The target is Proteasome assembly chaperone 3 from Candidatus Lokiarchaeota archaeon.

Target sequence: MKEIITKIFEFEDFSIFLKLFQLHKSHLLLLSDKEDMGIGEVTLSSPTTIEGLKANSSTYNLFGMHHNTLNSIIAKRAAHLCQTPVLTLVFLAHQIEDQEVIKTIVNFLNQVMKKDPKNK

Starting binder sequence: SNAADVKALRSILKNAREIAEANKGKKLSKKLKQNIRMIINFFKQEIPGVDDKELKKLMKQIVSTLEGML

This is the structural model for those sequences.
């Protein structure tokens, strides 16, 4: 198990902590507005092996956490970029504006994981 | 590197224990059971590839805690 990404997103009223761990066959993605990570909501996503098909995901709320398309979008994007199953754990205490936060996180993941042999 | 990994799994284990306690004595829905099994299977598939004994122990404890809910 190896931490391969750690990022703090600073917003006006809160911060988002993101960590990505590489496992042997999969990845573990943690996302929280607290430094102490938790389960909150759980999403398991898988990339498709068939070109042109969308990544699959299953989102489950274990703690009655509130939300929202954020979990599904981030988990599917992570599975696509990692090309492995991703278990995504989201623990949010703040009410978060989905569009701005999602866009910021997705853009970051695209930048750090889309880095191929130079100029891709 | 090991310290961050251990901290992450300890936080997950703490939350798994909280989930188990919150659902103690409750009959779980079929959908909820299926989702718990998916998390269990995710960790079970990873455990053999983990060399660090503390990380492997923590993953096993997460699995055992969630299995106790089924």
């Amino acid at each position: 198990m190896k931490e391969i990404i750690t990022k703090i997103f600073e917003f006006e009223d809160f911060s988002i902590f993101l960590k990505l761990f590489q496992l042997h066959k999969s990845h573990l993605l943690l996302l929280s507005d607290k430094e102490d990570m938790g389960i909150g909501e759980v999403t398991l996503s898988s990339p498709t092996t068939i070109e042109g098909l969308k990544a699959n995901s299953s989102t489950y709320n274990l703690f009655g956490m509130h939300h929202n398309t954020l979990n599904s979008i981030i988990a599917k994007r992570a599975a696509h970029l990692c090309q492995t199953p991703v278990l995504t754990l989201v623990f949010l205490a703040h009410q978060i504006e989905d569009q701005e936060v999602i866009k910021t996180i997705v853009n970051f993941l695209n930048q750090v994981m889309k880095k191929d042999p130079k100029n891709k | 590197s090991n310290a961050a990994d251990v901290k992450a799994l300890r936080s997950i284990l703490k939350n798994a224990r909280e989930i188990a306690e919150a659902n103690k004595g409750k009959k779980l829905s079929k959908k909820l059971k299926q989702n718990i099994r998916m998390i269990i299977n995710f960790f079970k598939q990873e455990i053999p590839g983990v060399d660090d004994k503390e990380l492997k122990k923590l993953m096993k404890q997460i699995v055992s805690t969630l299995e106790g809910m089924l």

All structures and outcomes here are computed predictions, not measurements, and real binding may differ.

Q: Round 1 makes D5E in the starting binder. Asp5, in helix 1, rests against the target's Met1 and Phe21. What does the longer side chain do?

A: It is predicted to strengthen binding greatly. Glu5 keeps both contacts, adds the target's Lys2 and hydrogen bonds to the backbone of Glu3, while binder Met59 now meets Met1. The extra methylene probably brings the carboxylate within reach of that strand. This design becomes the parent, the running best on which mutations are made.

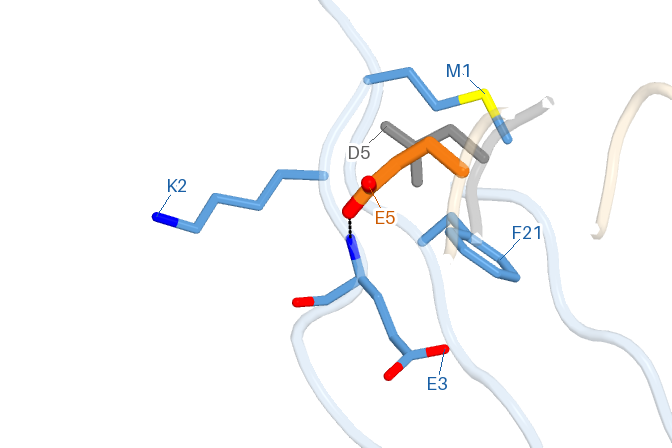
D5E beside target Met1, Lys2, Glu3 and Phe21, with the old side chain gray, the new one orange and target residues blue. Each close-up shows one of several predicted models, with close polar atoms joined by dashes; the discussion ignores those that don't recur across predictions.

Q: Round 2 combines I12R, I39V and E46L. Ile12 sits against target Leu30, Ile39 and Leu89. In helix 2, the binder's own Ile39 touches target Val42 and Leu62, and Glu46 lies along the target's Leu23–Ser26 loop, hydrogen bonding to its backbone and the Ser26 side chain. What follows?

A: Predicted binding weakens sharply, and no reliable complex emerges. Arginine would put a charge in a hydrophobic patch, and a leucine side chain cannot hydrogen bond to the loop. Either could be responsible, as could the smaller valine.

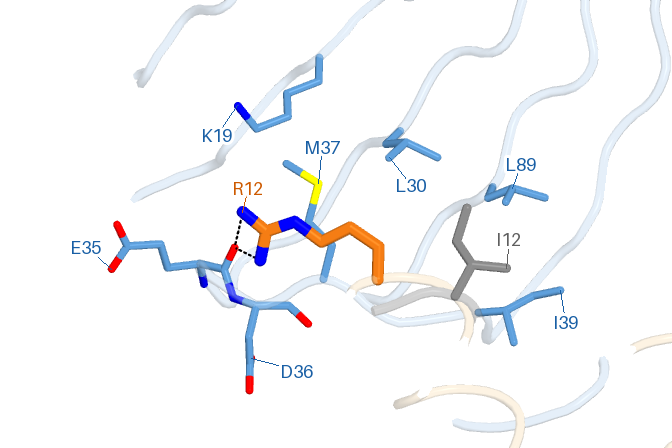
I12R with nearby target residues, including Leu30, Ile39 and Leu89.

Q: Round 3 tries A4R, I19W and N35L. In helix 1, Ala4 touches target Glu3, and Ile19 touches target Ile39 and Phe63. Asn35, in helix 2, contacts target Tyr60 and Leu62 and hydrogen bonds to the Asn61 backbone. How does the binder fare?

A: The set is predicted to weaken binding. Arg4 forms a salt bridge with Glu3, but Trp19 trades its partners for Leu62, and Leu35 retains only Tyr60. A poorer fit at 19 or 35 may outweigh the ion pair.

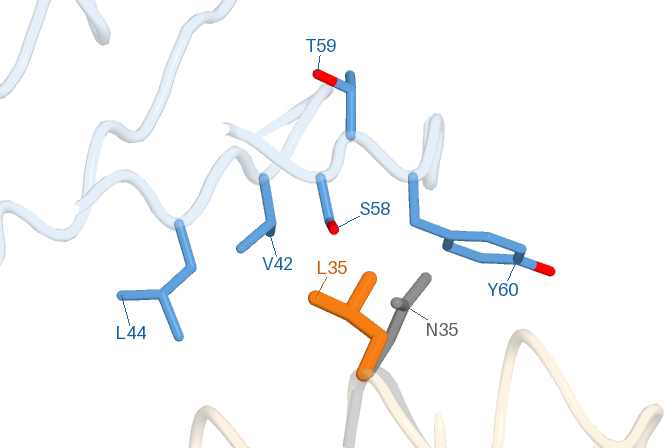
N35L near target Val42, Leu44 and Tyr60, with the old binder overlaid on the new pose.

Q: Round 4 tests N15S alone. Asn15, in helix 1, touches target Gly38 and hydrogen bonds to the backbone of target Ile39. Does the change matter?

A: Predicted binding stays about level, and the parent stands. Ser15 keeps both interactions and also rests against Ile39, so a hydroxyl seems able to replace the amide. Elsewhere, binder Ala22 meets target Phe63, while Ser11 loses its hydrogen bond to target Met37.

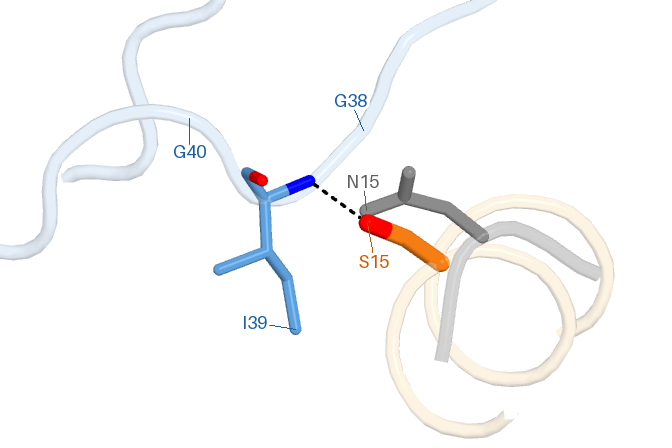
N15S beside target Gly38, Ile39 and Gly40.

Q: Round 5 makes G49Y in helix 2, where glycine only grazes target His24. What does a ring do here?

A: It leaves predicted binding essentially unchanged and is not kept. Tyr49 lies against the target's His24 and Lys25, but this contact may be too exposed to add much.

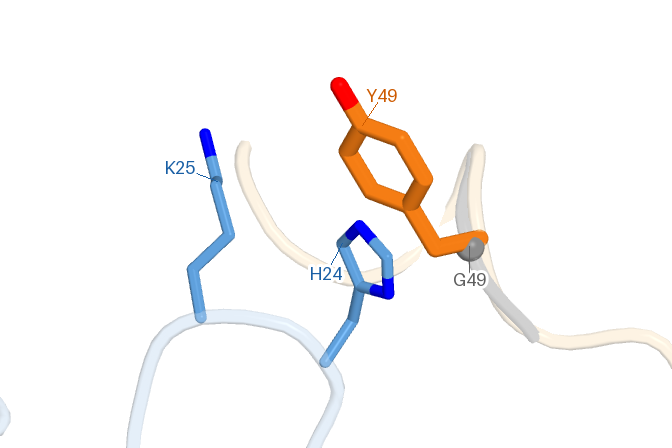
G49Y beside target His24 and Lys25.

Q: Round 6 alters helix 1 with S11N, I12F and A16V. Ser11 touches target Met37 and hydrogen bonds to its backbone, Ile12 occupies the Leu30, Ile39 and Leu89 patch, and Ala16 skims target Ile39. What is the effect?

A: Binding is predicted to weaken. Asn11 bonds to the backbone of target Asp36 instead, Phe12 keeps only Leu89, and Val16 finds no consistent partner. Binder Asn15 also loses its hydrogen bond. The bulkier residues may displace the helix, which suggests that shape matters here as well as hydrophobicity.

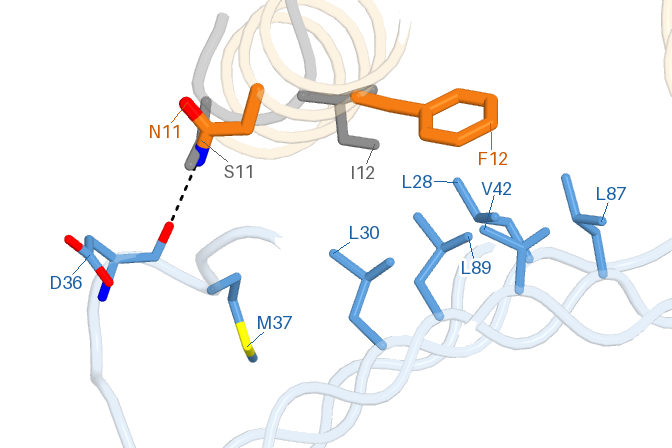
I12F and S11N near target Leu30, Asp36, Met37 and Leu89.

Q: Round 7 brings A4L, E5A and N15G. Ala4 touches target Glu3, Glu5 engages Met1 through Glu3 and Phe21, and Asn15 holds the Gly38–Ile39 loop. What happens?

A: A large weakening of binding is predicted, and the binder shifts. Leu4 meets target Lys19 and Phe21, Ala5 keeps only Met1, and Gly15 merely brushes Phe63. Binder Lys7 gains a salt bridge to target Asp36, but Ile12 leaves Leu30. Losing the hydrogen bonds at 5 and 15 plausibly lets helix 1 slide.

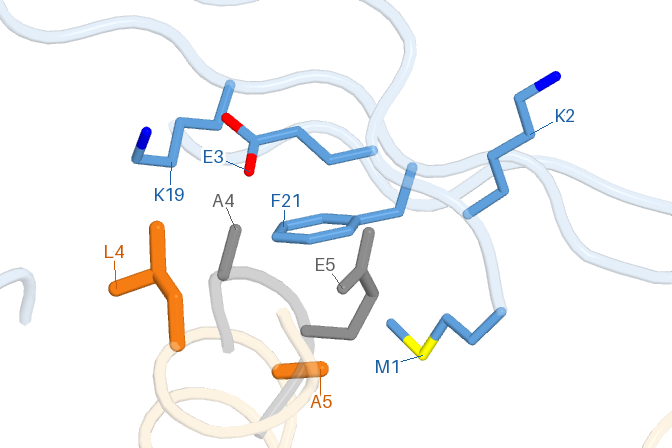
E5A and A4L near target Met1, Glu3, Lys19 and Phe21.

Q: Round 8 joins E5N, Q34W and E46S. Glu5 bonds to the target's Glu3 backbone and Glu46 to its His24–Ser26 loop, while Gln34, in helix 2, has no regular partner. What results?

A: These mutations are predicted to weaken binding severely, leaving the binder's placement uncertain. Asparagine and serine are polar but may be too short to reach the glutamates' partners. The tryptophan's part cannot be separated.

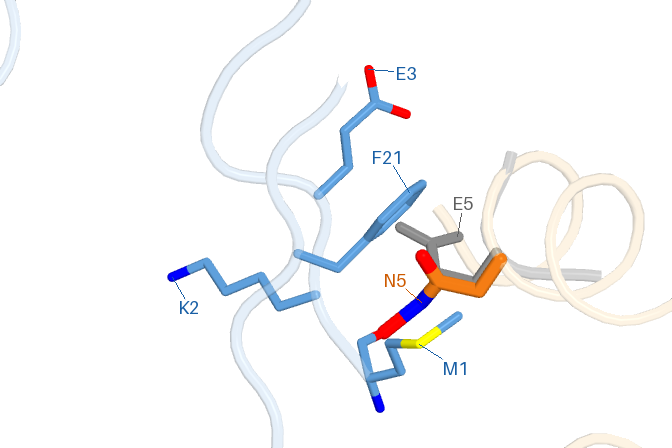
E5N near target Met1, Lys2, Glu3 and Phe21.

Q: Round 9 applies E5I, S11L and N35L. The original residues hydrogen bond to the target backbone at Glu3, Met37 and Asn61, respectively. How do hydrophobic replacements compare?

A: Predicted binding is much weaker. Ile5 touches target Met1 and Phe21, Leu11 touches Met37 and Ile39, and Leu35 touches Tyr60, but none keeps its hydrogen bond. Binder Leu9 also leaves Met1, and Ile12 leaves Leu30. Nonpolar contact apparently does not make up for these losses.

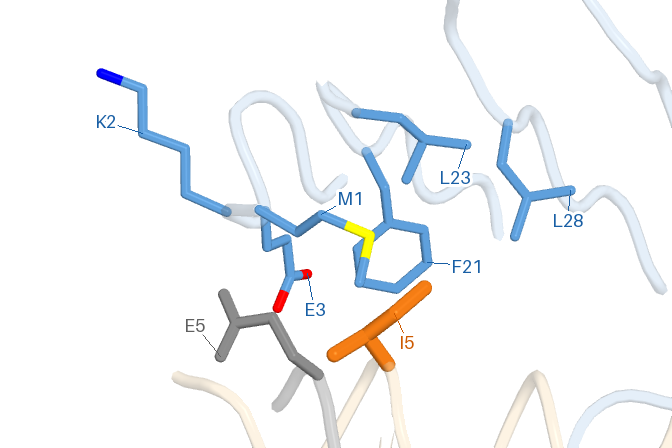
E5I near target Met1, Lys2, Glu3 and Phe21.

Q: Round 10 introduces E5W, I19V and F42N. Glu5 holds the target's N-terminus, Ile19 meets its Ile39 and Phe63, and Phe42, in helix 2, lies against its Leu23, Ser26 and Leu87. What is the outcome?

A: Binding is expected to weaken greatly, and no dependable arrangement is found. Tryptophan lacks the carboxylate at 5, valine shortens the reach at 19, and asparagine puts a small polar group beside leucines. Any of these could contribute.

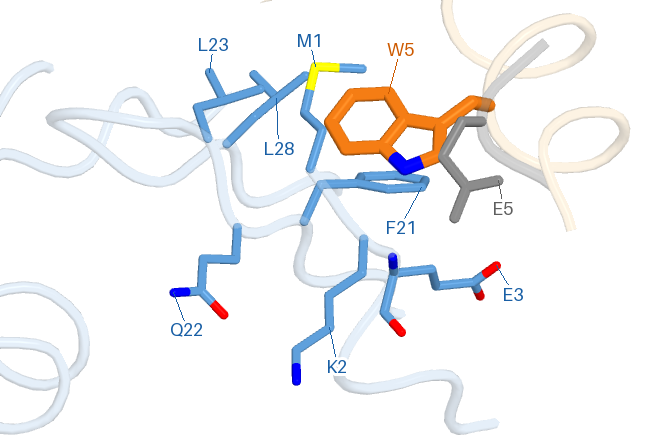
E5W near target Met1, Glu3, Phe21 and Leu23.

Q: Round 11 uses A4T, I19V and I36Y. Ala4 touches target Glu3, Ile19 touches target Ile39 and Phe63, and Ile36, in helix 2, grazes target Leu62. How does this compare with the parent?

A: The trio is predicted to weaken binding. Thr4 adds Phe21 and Tyr36 settles against Leu62, but Val19 loses target Ile39 and binder Ile12 loses Leu30. Looser packing along helix 1 may be the cost.

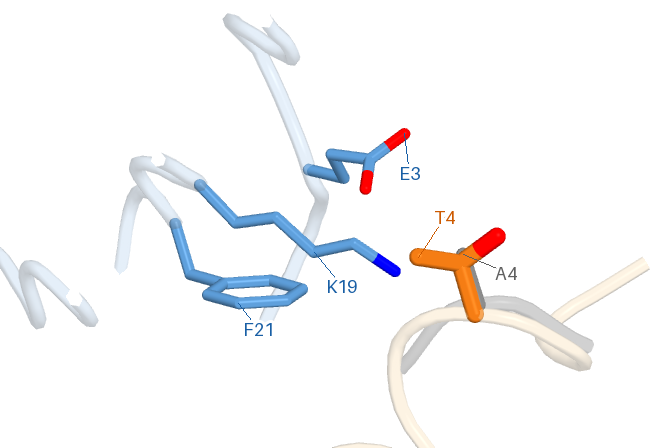
A4T near target Glu3, Lys19 and Phe21.

Q: Round 12 changes helix 1 through K7R, I12E and I19L. Lys7 brushes target Glu35, Ile12 covers the Leu30, Ile39 and Leu89 patch, and Ile19 meets Ile39 and Phe63. What do they do?

A: They weaken predicted binding drastically, with no trustworthy placement of the binder. Charge at 12 is the likeliest cause, as in round 2, since the other mutations are conservative, although none is tested alone.

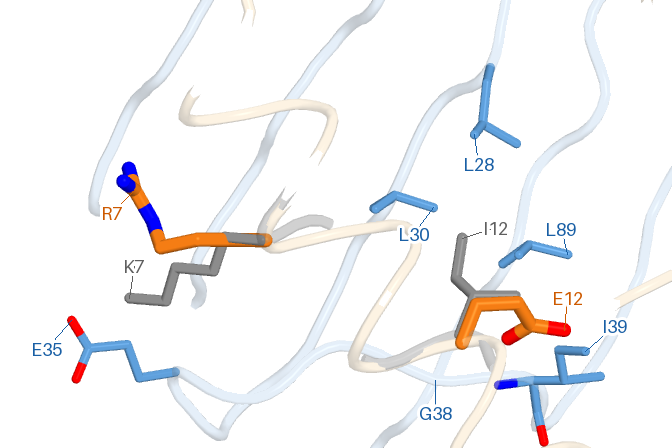
I12E and K7R near target Leu30, Glu35, Ile39 and Leu89, with the variant overlaid on the earlier design's pose.

Q: Round 13 combines N35A, G49Y and L55E. Asn35 contacts target Tyr60 and Leu62 and bonds to the Asn61 backbone. Gly49 grazes target His24, and Leu55, in helix 3, grazes Met1. What happens?

A: Binding is predicted to strengthen, and this becomes the parent. Ala35 gives up the hydrogen bond but keeps both Tyr60 and Leu62, unlike leucine. Tyr49 meets His24 and Lys25, Glu55 hydrogen bonds to the Met1 backbone, and binder Phe42 gains target His27. Since G49Y alone was neutral, the small residue at 35 or the new bond at 55 is the likelier source.

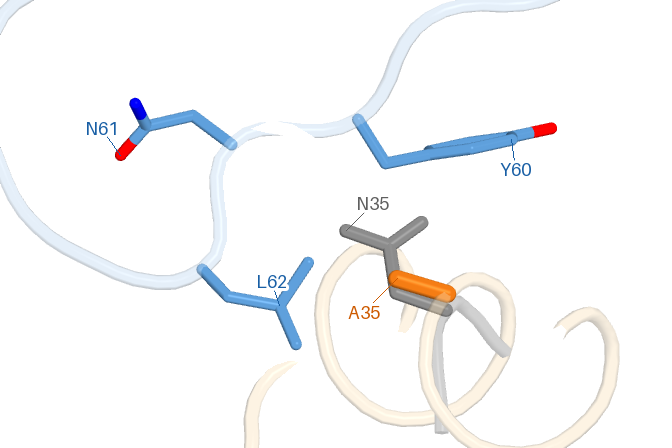
N35A beside target Tyr60, Asn61 and Leu62.

Q: Round 14 makes E5M, A8L and E46T. Glu5 and Glu46 bond to the target's N-terminal strand and His24–Ser26 loop, and Ala8, in helix 1, rests on target Phe21. How does the design respond?

A: Predicted binding weakens steeply, and the complex cannot be modelled with any certainty. Methionine lacks the carboxylate, threonine is probably too short for the loop, and leucine may crowd Phe21.

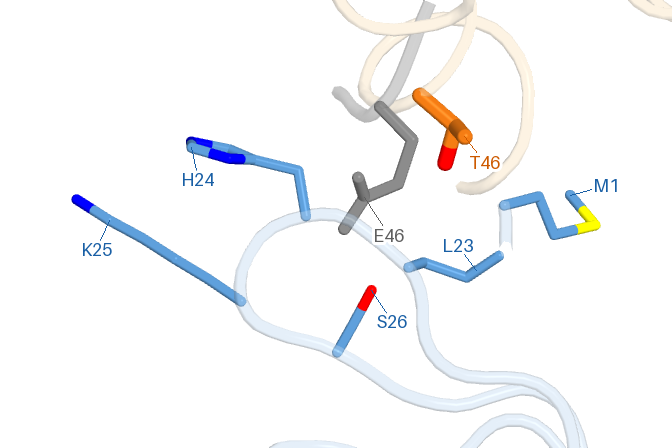
E46T near target Leu23, His24, Lys25 and Ser26.

Q: Round 15 alters helix 2 with F42Y, E46R and Y49F. Phe42 contacts target Leu23, Ser26, His27, Leu28 and Leu87, Glu46 bonds to the His24–Ser26 loop, and Tyr49 touches His24 and Lys25. What is the result?

A: Little change in binding is predicted, so the parent stays. Tyr42 loses both Leu23 and Leu28 but hydrogen bonds to Ser26 and the His27 backbone. Arg46 loses the backbone bonds yet touches Leu23 and still bonds to Ser26, and Phe49 keeps only His24. The tyrosine's bonds may offset the losses, so glutamate is not indispensable at 46.

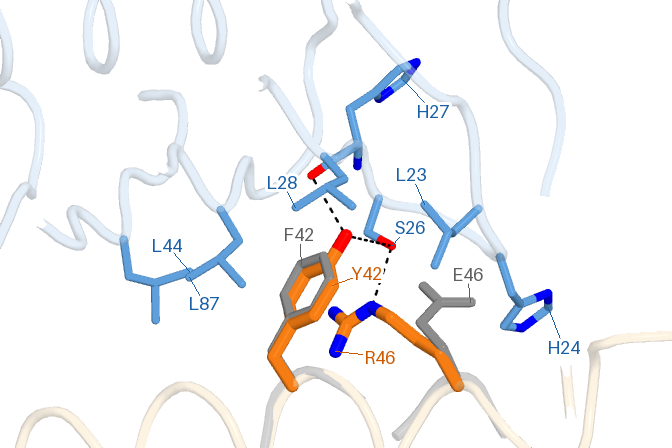
F42Y and E46R near target Leu23, Ser26, His27 and Leu87.

Q: Round 16 tries N15S, K31Q and L32M. Asn15 touches target Gly38 and Ile39 and bonds to the latter's backbone. In helix 2, Lys31 skims target Tyr60 and Leu32 touches Leu62. What is the effect?

A: The combination is predicted to strengthen binding and is kept. Ser15 and Met32 preserve the old contacts, and Gln31 rests against Tyr60. Binder Ala35 gains target Val42, and Met38 gains Thr43. N15S was neutral in the earlier parent, so closer seating of helix 2 may explain the gain.

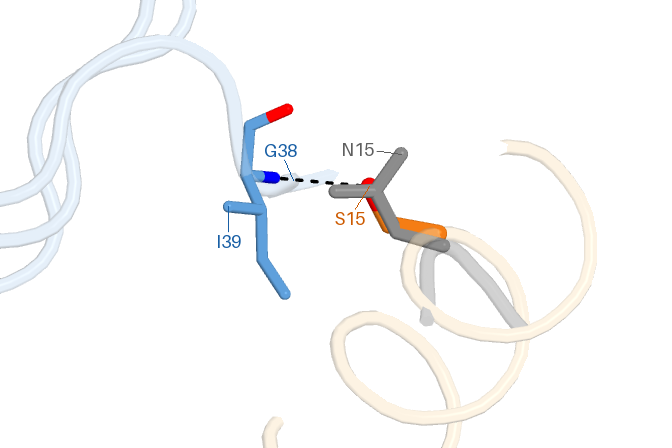
N15S beside target Gly38 and Ile39.

The best design is that of round 16, carrying D5E, N15S, K31Q, L32M, N35A, G49Y and L55E. It is predicted to bind far more strongly than the starting binder, with a confidently modelled interface.

Final binder sequence: SNAAEVKALRSILKSAREIAEANKGKKLSKQMKQAIRMIINFFKQEIPYVDDKEEKKLMKQIVSTLEGML

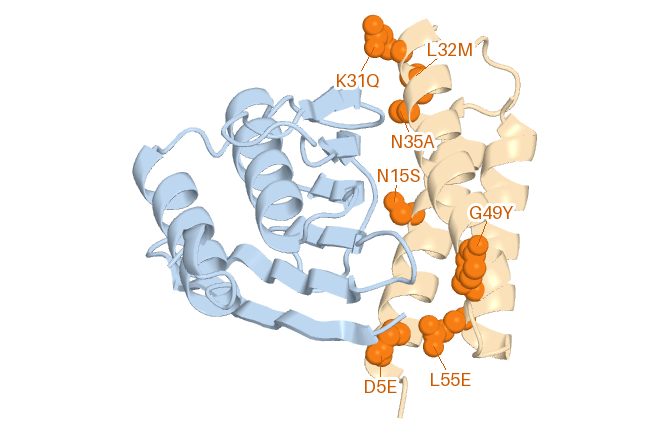
The final complex, with the target pale blue, the binder pale orange and side chains that differ from the start as orange spheres.

Against this target, the predictions favor hydrophobic packing flanked by hydrogen bonds to the target's backbone. The clearest preference is glutamate at binder position 5, long enough to reach the Glu3 backbone. Helix 1 also does best with isoleucine at 12, against target Leu30, Ile39 and Leu89, isoleucine at 19, and serine or asparagine at 15 to bond to the Ile39 backbone.

In helix 2, the predictions favor an aromatic ring at 42 near target Leu87 and a long polar residue at 46 that reaches Ser26: glutamate, or arginine alongside Tyr42. Gln31, Met32 and a small Ala35 suit the target's Tyr60 and Leu62, and Glu55 in helix 3 suits Met1, though each gain comes as part of a group. A ring at 49 is tolerated but adds little alone.

The predictions disfavor charge or an aromatic ring at 12, replacing Glu5 or Ile19, short or nonpolar residues at 46, and leucine at 35. These warnings all come from combined mutations, so the blame on any single one remains an inference.